The starting design was an antibody Fv set against a mostly helical face of the PABC domain of Arabidopsis thaliana polyadenylate-binding protein 3.

Starting design: VH: QITLKESGPTLVKPTQTLTLTCTFSGFSLSISDLDISWIRQPPGKALEWLALIFSNDFVVNNPSLKSRLTVTKDTSKNQVVLTMTNMDPVDTATYYCARVVGFFIFAYWGQGTLVTVSS VL: DIQMTQSPSSLSTSVGDRVTITCRASQGISSYLAWYQQKPGKAPKLLIYEASTLYSGVASRFSGSGSGTDFTFTISSLQPEDVATYFCQQNYNDDPTFGQGTKLEIK

Target: PISKLTSSLASASPADRTRMLGEQLYPLVERHEPLHVAKVTGMLLEMDQAEILHLMESPEALKSKVSEALDVLRLSVD

Co-folded model of the target and the binder:
């Protein structure tokens, strides 16, 4: 659960924290966006850790953030 | 103008580990601001995507190669590093790094480096 | 794994001719398709993304069309500098795959 993940994150290097958060966030993102999971997950991982942990516990908030990320990604090709 | 340049050995023996470096130079950007992919092209064959490293260091690997690949970023040197273990002659290819935009669109490519795997 | 199949594998035609290359996906990919040009000894260059959108700085004689599984790349009037291999790439999901390429030559 989140409390165990939070404890592990506290002792991890920055790179390990990103990997750990990504591994947990990826399957949750996939439920809302099965096609572009990697790019959306990568973008969401740029947020503050507290916000990422909130998204892991709130399906509605995650759905909203996934939609926002997709919109930004569609506009970023230039 | 953005440039990416691959560097590393051109000849590797079977079972050895390949290490390739992608060096970025650009007027107002740093490698820490870019999503970078590694892609290879065996002689006479289609390109094959290997991995993507995001600006925040999150990495996604081609699942068929995941156990052999490590991708890291060294922002102090504007570099992305690919390590690929247990090289085999079938891994002979030109290796490219490329800037990713949008959803796996490879907008800018390095010149590529040919890596030959043979005894 | 989404397989991309190009046709023809090679093509020889004259300056000024209209060139058509096709790309077929093994499943529907909506419009998530890009076209690249690769000249001998050079890196690939992005020409078209989202099946039909011309990338910035690319000449207007290049165009693309299609959706679903069948896609077409067209050069309206072939120029000498267009000698290259052209390939498609799907970006429908997290496992991008490429066509094997079409080698274009001048007669």
């Amino acid at each position: 659960p989140i409390s165990k993940l939070t404890s592990s994150l506290a002792s991890a290097s920055p790179a390990d924290r990103t990997r750990m958060l990504g591994e947990q966030l990826y399957p949750l993102v996939e439920r809302h966006e099965p096609l572009h999971v990697a790019k959306v997950t990568g973008m969401l991982l740029e947020m503050d850790q507290a916000e990422i942990l909130h998204l892991m516990e709130s399906p509605e908030a995650l759905k909203s953030k996934v939609s926002e990320a997709l919109d930004v990604l569609r506009l970023s090709v230039d | 103008q953005i440039t990416l340049k691959e560097s590393g050995p051109t000849l590797v023996k079977p079972t050895q580990t390949l290490t390739l470096t992608c060096t970025f130079s650009g007027f107002s950007l740093s490698i820490s601001d870019l999503d970078i992919s590694w892609i290879r092209q065996p002689p006479g064959k289609a390109l094959e995507w290997l991995a993507l490293i995001f600006s925040n260091d999150f990495v996604v690997n081609n699942p068929s190669l995941k156990s052999r690949l490590t991708v890291t970023k060294d922002t102090s040197k504007n570099q992305v590093v690919l390590t690929m273990t247990n090289m085999d002659p079938v891994d002979t290819a030109t290796y490219y790094c490329a800037r990713v935009v949008g959803f796996f669109i490879f907008a800018y490519w390095g010149q590529g480096t040919l890596v030959t795997v043979s005894s | 794994d989404i397989q991309m199949t190009q046709s023809p594998s090679s093509l020889s035609t004259s300056v000024g001719d209209r060139v058509t290359i096709t790309c077929r996906a093994s499943q529907g990919i909506s419009s998530y398709l890009a076209w690249y040009q690769q000249k001998p000894g050079k890196a690939p260059k992005l020409l078209i993304y989202e099946a039909s959108t011309l990338y910035s700085g690319v000449a207007s004689r290049f165009s693309g069309s299609g959706s679903g599984t069948d896609f077409t790349f067209t050069i309206s009037s072939l120029q000498p500098e267009d000698v290259a291999t052209y390939f498609c790439q799907q970006n429908y999901n997290d496992d991008p795959t490429f066509g094997q390429g079409t080698k274009l030559e001048i007669k």

All structures were computed, and each reported change in binding reflects how a structure predictor scored that variant's interface, with nothing measured. Binder residues are marked HC (heavy chain) or LC (light chain), and unmarked ones belong to the target. Numbering runs sequentially along each chain.

Target K39 formed a salt bridge with HC D35, hydrogen-bonded to the HC G102 backbone and lay against HC F54 and HC F104. CDR-H2 covered the helix from A38 to E46, CDR-H3 reached L70 through V77, and CDR-L3 ran along L35 to A38.

## Variant 1

HC F104->W enlarged a CDR-H3 ring that rested on K39. The variant ranked higher and became the working design. The tryptophan still lay on K39 and LC N91 gained a backbone hydrogen bond to H36, while HC F54 lost A38 and LC D94 lost its bond to Y26. The broader ring may have covered the lysine's aliphatic stem better.

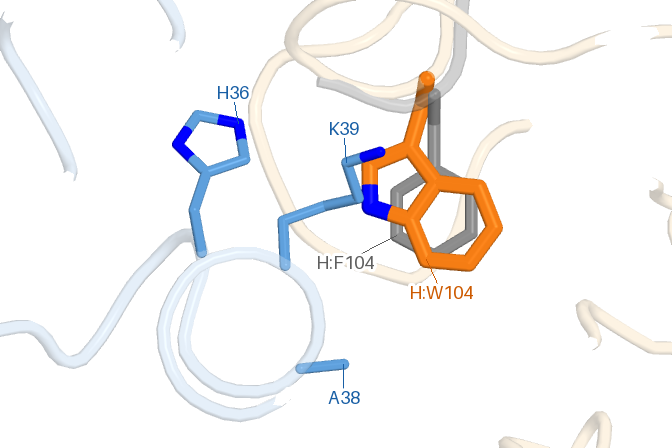
HC F104->W near H36, A38 and K39, with the old side chain gray, the new one orange and target residues blue. The close-ups each come from a single predicted structure, whose polar contacts are dashed; the discussion ignores those that don't recur across predictions.

## Variant 2

HC W104->F + LC D95->S restored the smaller ring on K39 and changed a CDR-L3 residue with no lasting target contact. The modelled interaction got weaker. The serine made no steady contact either, and the LC N91 bond to H36 disappeared, although HC F54 regained A38 and HC F103 reached K39. Given variant 1, the reversion was the likelier cause.

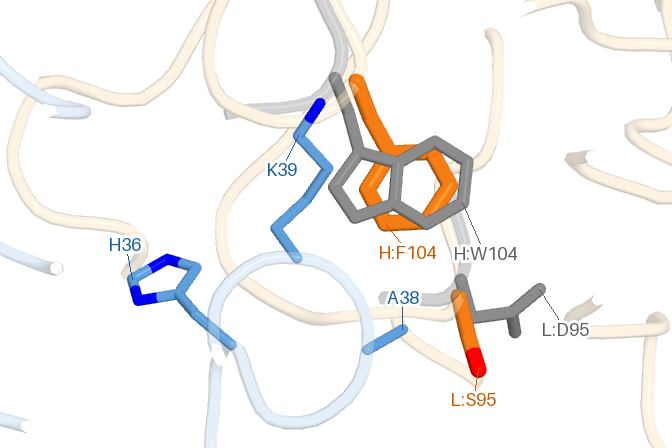
HC W104->F + LC D95->S with H36, A38 and K39.

## Variant 3

HC F54->K replaced the CDR-H2 ring lying over K39 and G42. It was far inferior by the score, and the complex could not be placed reliably. Losing a flat nonpolar surface while adding positive charge beside K39 was a plausible cause.

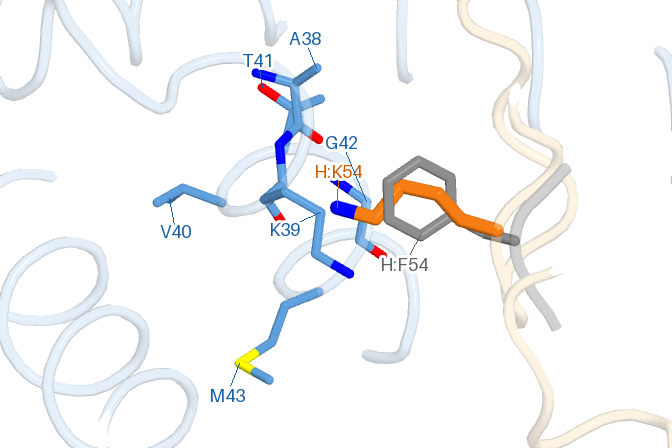
HC F54->K laid onto the earlier design's pose, beside target residues A38 to M43.

## Variant 4

HC F58->Y + LC D94->Y altered a CDR-H2 ring touching T18, G22, T41 and L45, and a CDR-L3 aspartate hydrogen-bonded to the backbone of L35, V37 and A38. The pair ranked far lower, with no dependable pose. A bulky ring may not have fitted where the aspartate met the target backbone, but neither edit was tested alone.

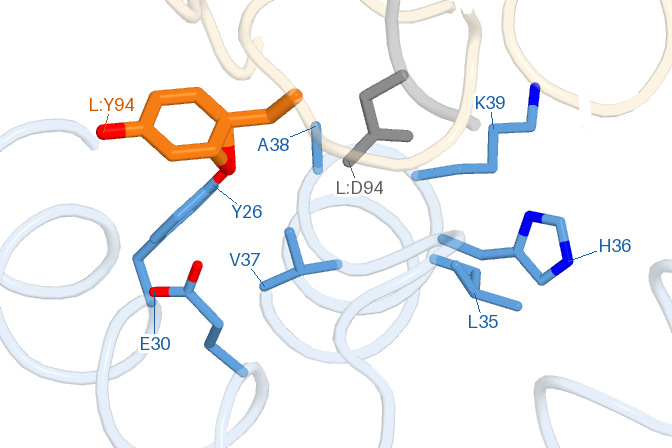
LC D94->Y near Y26, E30 and L35 to K39.

## Variant 5

HC I31->T changed a CDR-H1 residue that had no steady contact with the target. This variant was superior by the score and was carried forward. The threonine also stayed clear, while HC N56 gained a hydrogen bond to the L45 backbone and HC D33 came near the like-charged E46. These mixed changes did not clearly explain the gain.

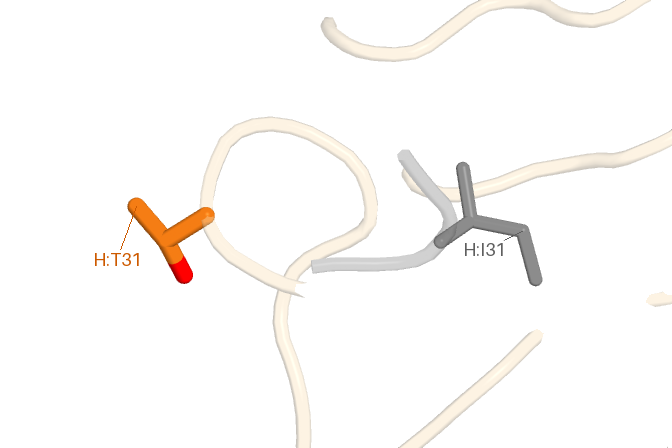
HC I31->T with the old binder laid onto the new pose and no target residue near enough to draw.

## Variant 6

LC Y55->F + LC Y92->W exchanged a CDR-L2 tyrosine lying on V77 and D78, and a CDR-L3 tyrosine that touched L35 and bonded through its backbone to H36. Together the edits were expected to hurt binding. Both new rings kept the old contacts, which left the decline unexplained.

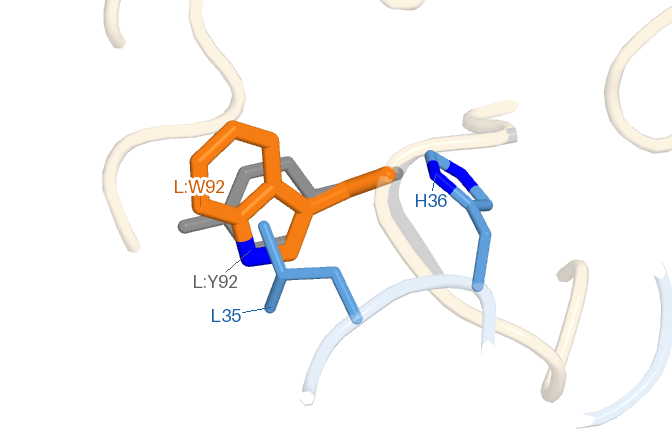
LC Y92->W beside L35 and H36.

## Variant 7

LC Y55->R put a positive side chain in place of the ring on V77 and D78. It ranked lower. The arginine only grazed D78 and no longer met V77, suggesting that a possible charge pairing did not make up for the ring's packing.

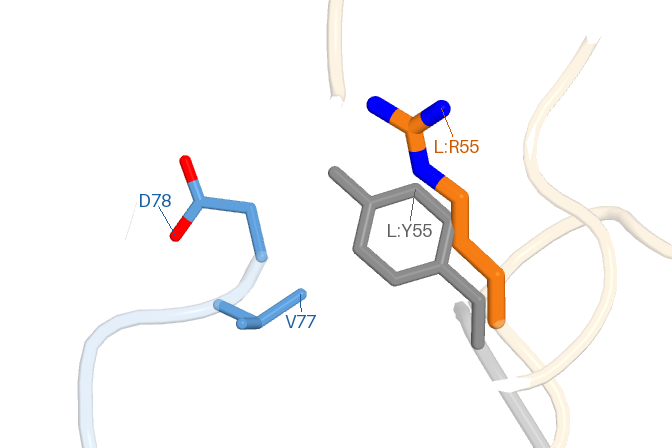
LC Y55->R beside V77 and D78.

## Variant 8

LC Y55->W tried a larger ring at the same contact with V77 and D78. The modelled interaction got much weaker. The tryptophan held no steady contact, and neighbouring LC S56 lost a backbone hydrogen bond to D78. The indole was probably too large to sit as tyrosine had.

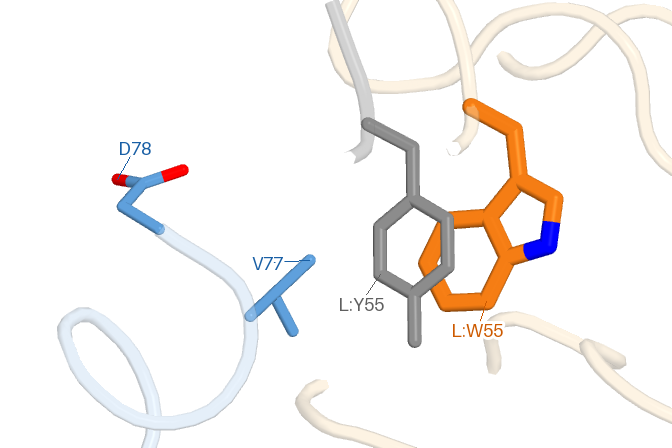
LC Y55->W with V77 and D78.

## Variant 9

HC F103->L + LC Y92->N removed two rings. The first, in CDR-H3, had touched H36, L70, L73 and R74, and the second had rested on L35 with a backbone bond to H36. The variant ranked higher, and both edits entered the working design. The leucine kept H36 and L73, and the asparagine kept only the backbone bond. LC Y32 gained a hydrogen bond to R74, while HC N56 lost its bond to L45. Smaller side chains may have let the loops settle around H36, though the credit could not be divided.

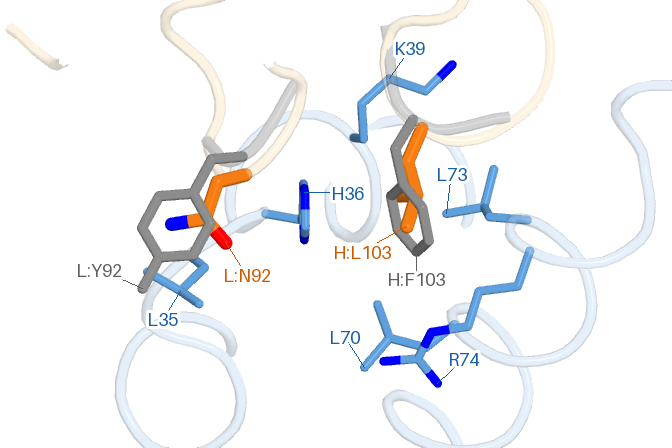
HC F103->L + LC Y92->N among L35, H36, K39, L70, L73 and R74.

## Variant 10

LC N93->R lengthened a CDR-L3 side chain that leaned on L35. The result was inferior by the score. The arginine still touched L35 and LC D94 added packing against V37, so the contacts offered no clear reason.

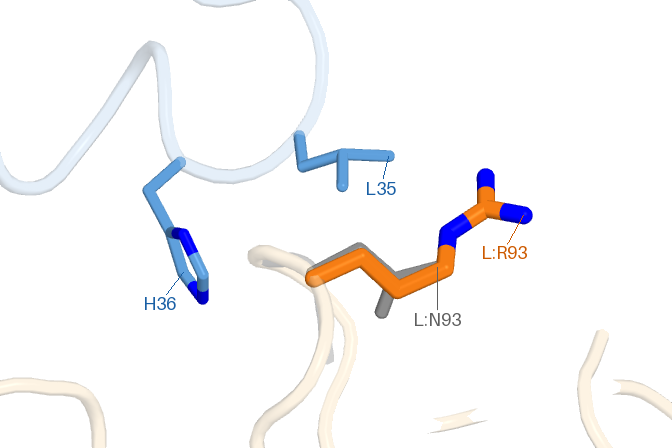
LC N93->R near L35 and H36.

## Variant 11

HC S55->H + LC D94->L replaced a CDR-H2 serine hydrogen-bonded to E46 and the aspartate bonded to the backbone of L35, V37 and A38. This variant ranked far lower and yielded no trustworthy pose. A leucine side chain cannot accept hydrogen bonds from backbone amides, which may have mattered, although the histidine could also have contributed.

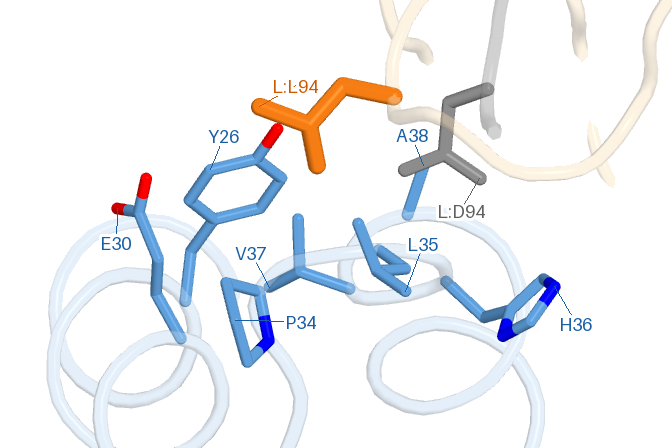
LC D94->L near Y26, E30 and P34 to A38.

## Variant 12

HC W104->R swapped the indole on K39 for a charged side chain. The edit was expected to hurt binding badly, and the binder's placement became uncertain. As in variant 3, the likely trouble was a positive charge replacing aromatic cover beside the lysine.

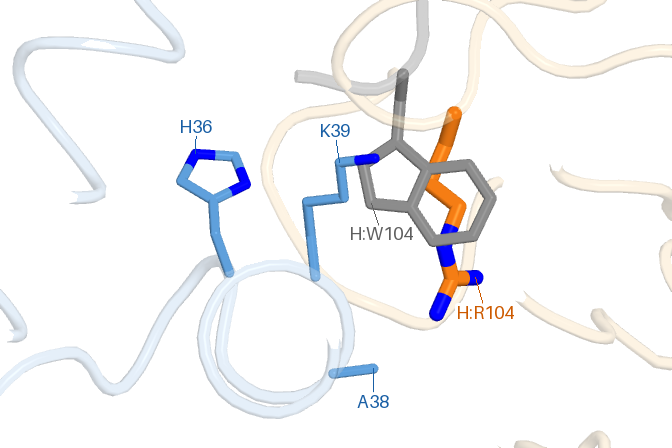
HC W104->R with H36, A38 and K39.

## Variant 13

HC W104->F + LC N92->Y returned two positions to their starting residues, one lying on K39 and the other backbone-bonded to H36. The modelled interaction weakened sharply. The phenylalanine kept K39, the tyrosine regained L35, and HC L103 and LC D94 added packing, but LC N91 again lost its bond to H36. That echoed variant 2 and suggested that tryptophan helped position CDR-L3, though either edit could have contributed to the drop.

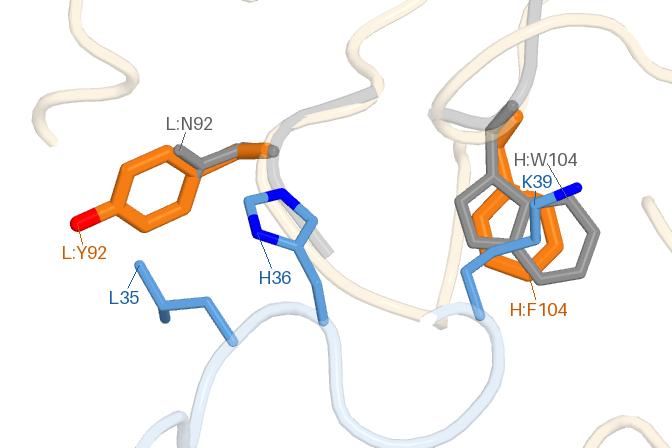
HC W104->F + LC N92->Y beside L35, H36 and K39.

## Variant 14

HC F58->Y + HC A107->D added a hydroxyl to the ring on G22, T41, G42 and L45, and a charge at a CDR-H3 position without steady target contact. The pair was superior by the score and was kept. The tyrosine touched the same residues and the aspartate stayed off the target, so the contacts did not account for the gain. Tyrosine's acceptance here did point to LC D94->Y as the likelier problem in variant 4.

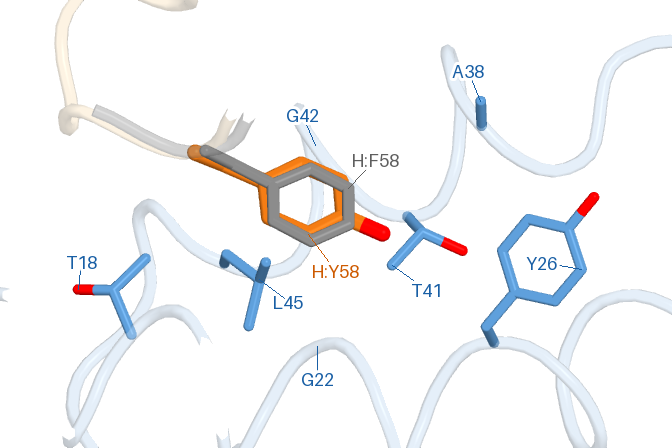
HC F58->Y among T18, G22, T41, G42 and L45.

## Variant 15

LC Y32->F + LC D94->S took the hydroxyl from a CDR-L1 ring on H36 and shortened the aspartate lying along L35 to A38. The variant ranked far below the working design. The phenylalanine met R74 in place of H36. The serine still bonded to the target backbone but no longer packed against H36 or A38, and LC N91 lost its H36 bond. A looser hold on H36 was a plausible cause, possibly shared by both edits.

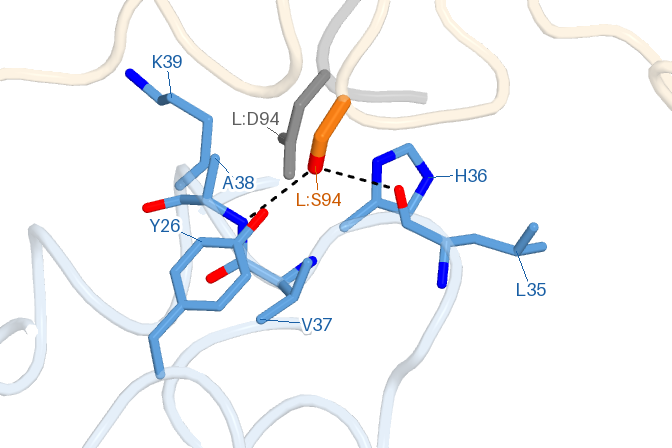
LC D94->S near Y26 and L35 to K39.

## Variant 16

LC S56->H changed a CDR-L2 serine that only brushed D78. The ranking was essentially unchanged, and the serine stayed. The histidine bonded to D78 through its backbone, a contact that probably owed little to the side chain.

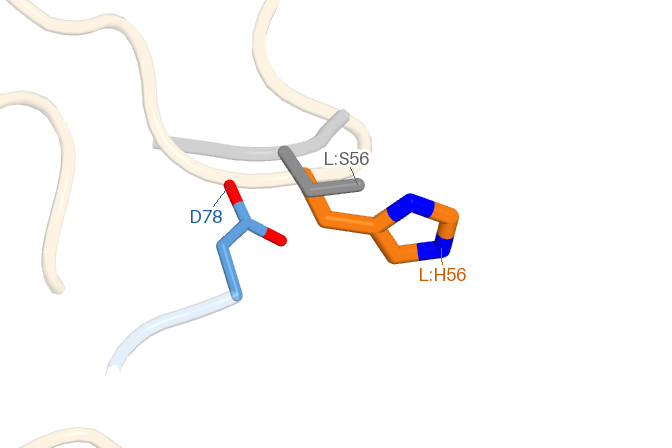
LC S56->H beside D78.

## The resulting design

The best design was variant 14, which carried HC I31->T + HC F58->Y + HC F103->L + HC F104->W + HC A107->D + LC Y92->N. It ranked far higher than the start, and its interface was predicted with confidence.

Final design: VH: QITLKESGPTLVKPTQTLTLTCTFSGFSLSTSDLDISWIRQPPGKALEWLALIFSNDYVVNNPSLKSRLTVTKDTSKNQVVLTMTNMDPVDTATYYCARVVGLWIFDYWGQGTLVTVSS VL: DIQMTQSPSSLSTSVGDRVTITCRASQGISSYLAWYQQKPGKAPKLLIYEASTLYSGVASRFSGSGSGTDFTFTISSLQPEDVATYFCQQNNNDDPTFGQGTKLEIK

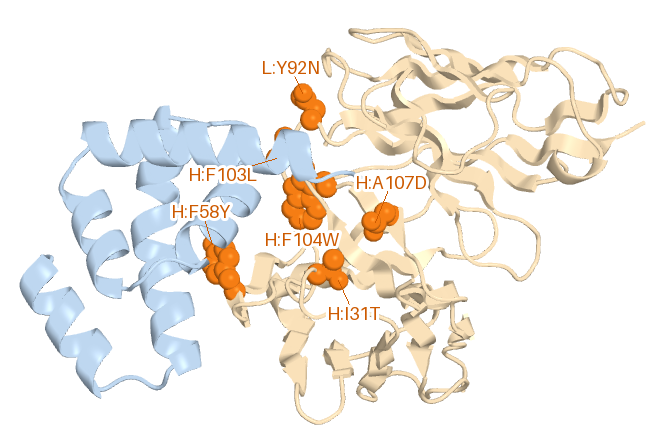
The whole final complex, with the target pale blue, the binder pale orange and side chains that differ from the start as orange spheres.

## What the predictions favored

The predictions favored aromatic cover around target K39, from phenylalanine at HC 54 and tryptophan at HC 104, alongside the HC D35 salt bridge, which was never varied. A positive side chain in place of either ring ranked far lower.

Along L35 to A38, they favored aspartate at LC 94 and backbone bonds from LC N91 and LC N92 to H36. Every variant replacing LC D94 fell far behind, although each carried a second edit. Nearby, leucine at HC 103 and asparagine at LC 92 were preferred as a pair to the original rings, so more contact did not always mean stronger predicted binding.

At the edges, the better designs kept a ring at HC 58 over G22, T41 and L45, and tyrosine at LC 55 against V77 and D78. The predictions argued against arginine at LC 55 or LC 93, and strongly against tryptophan at LC 55.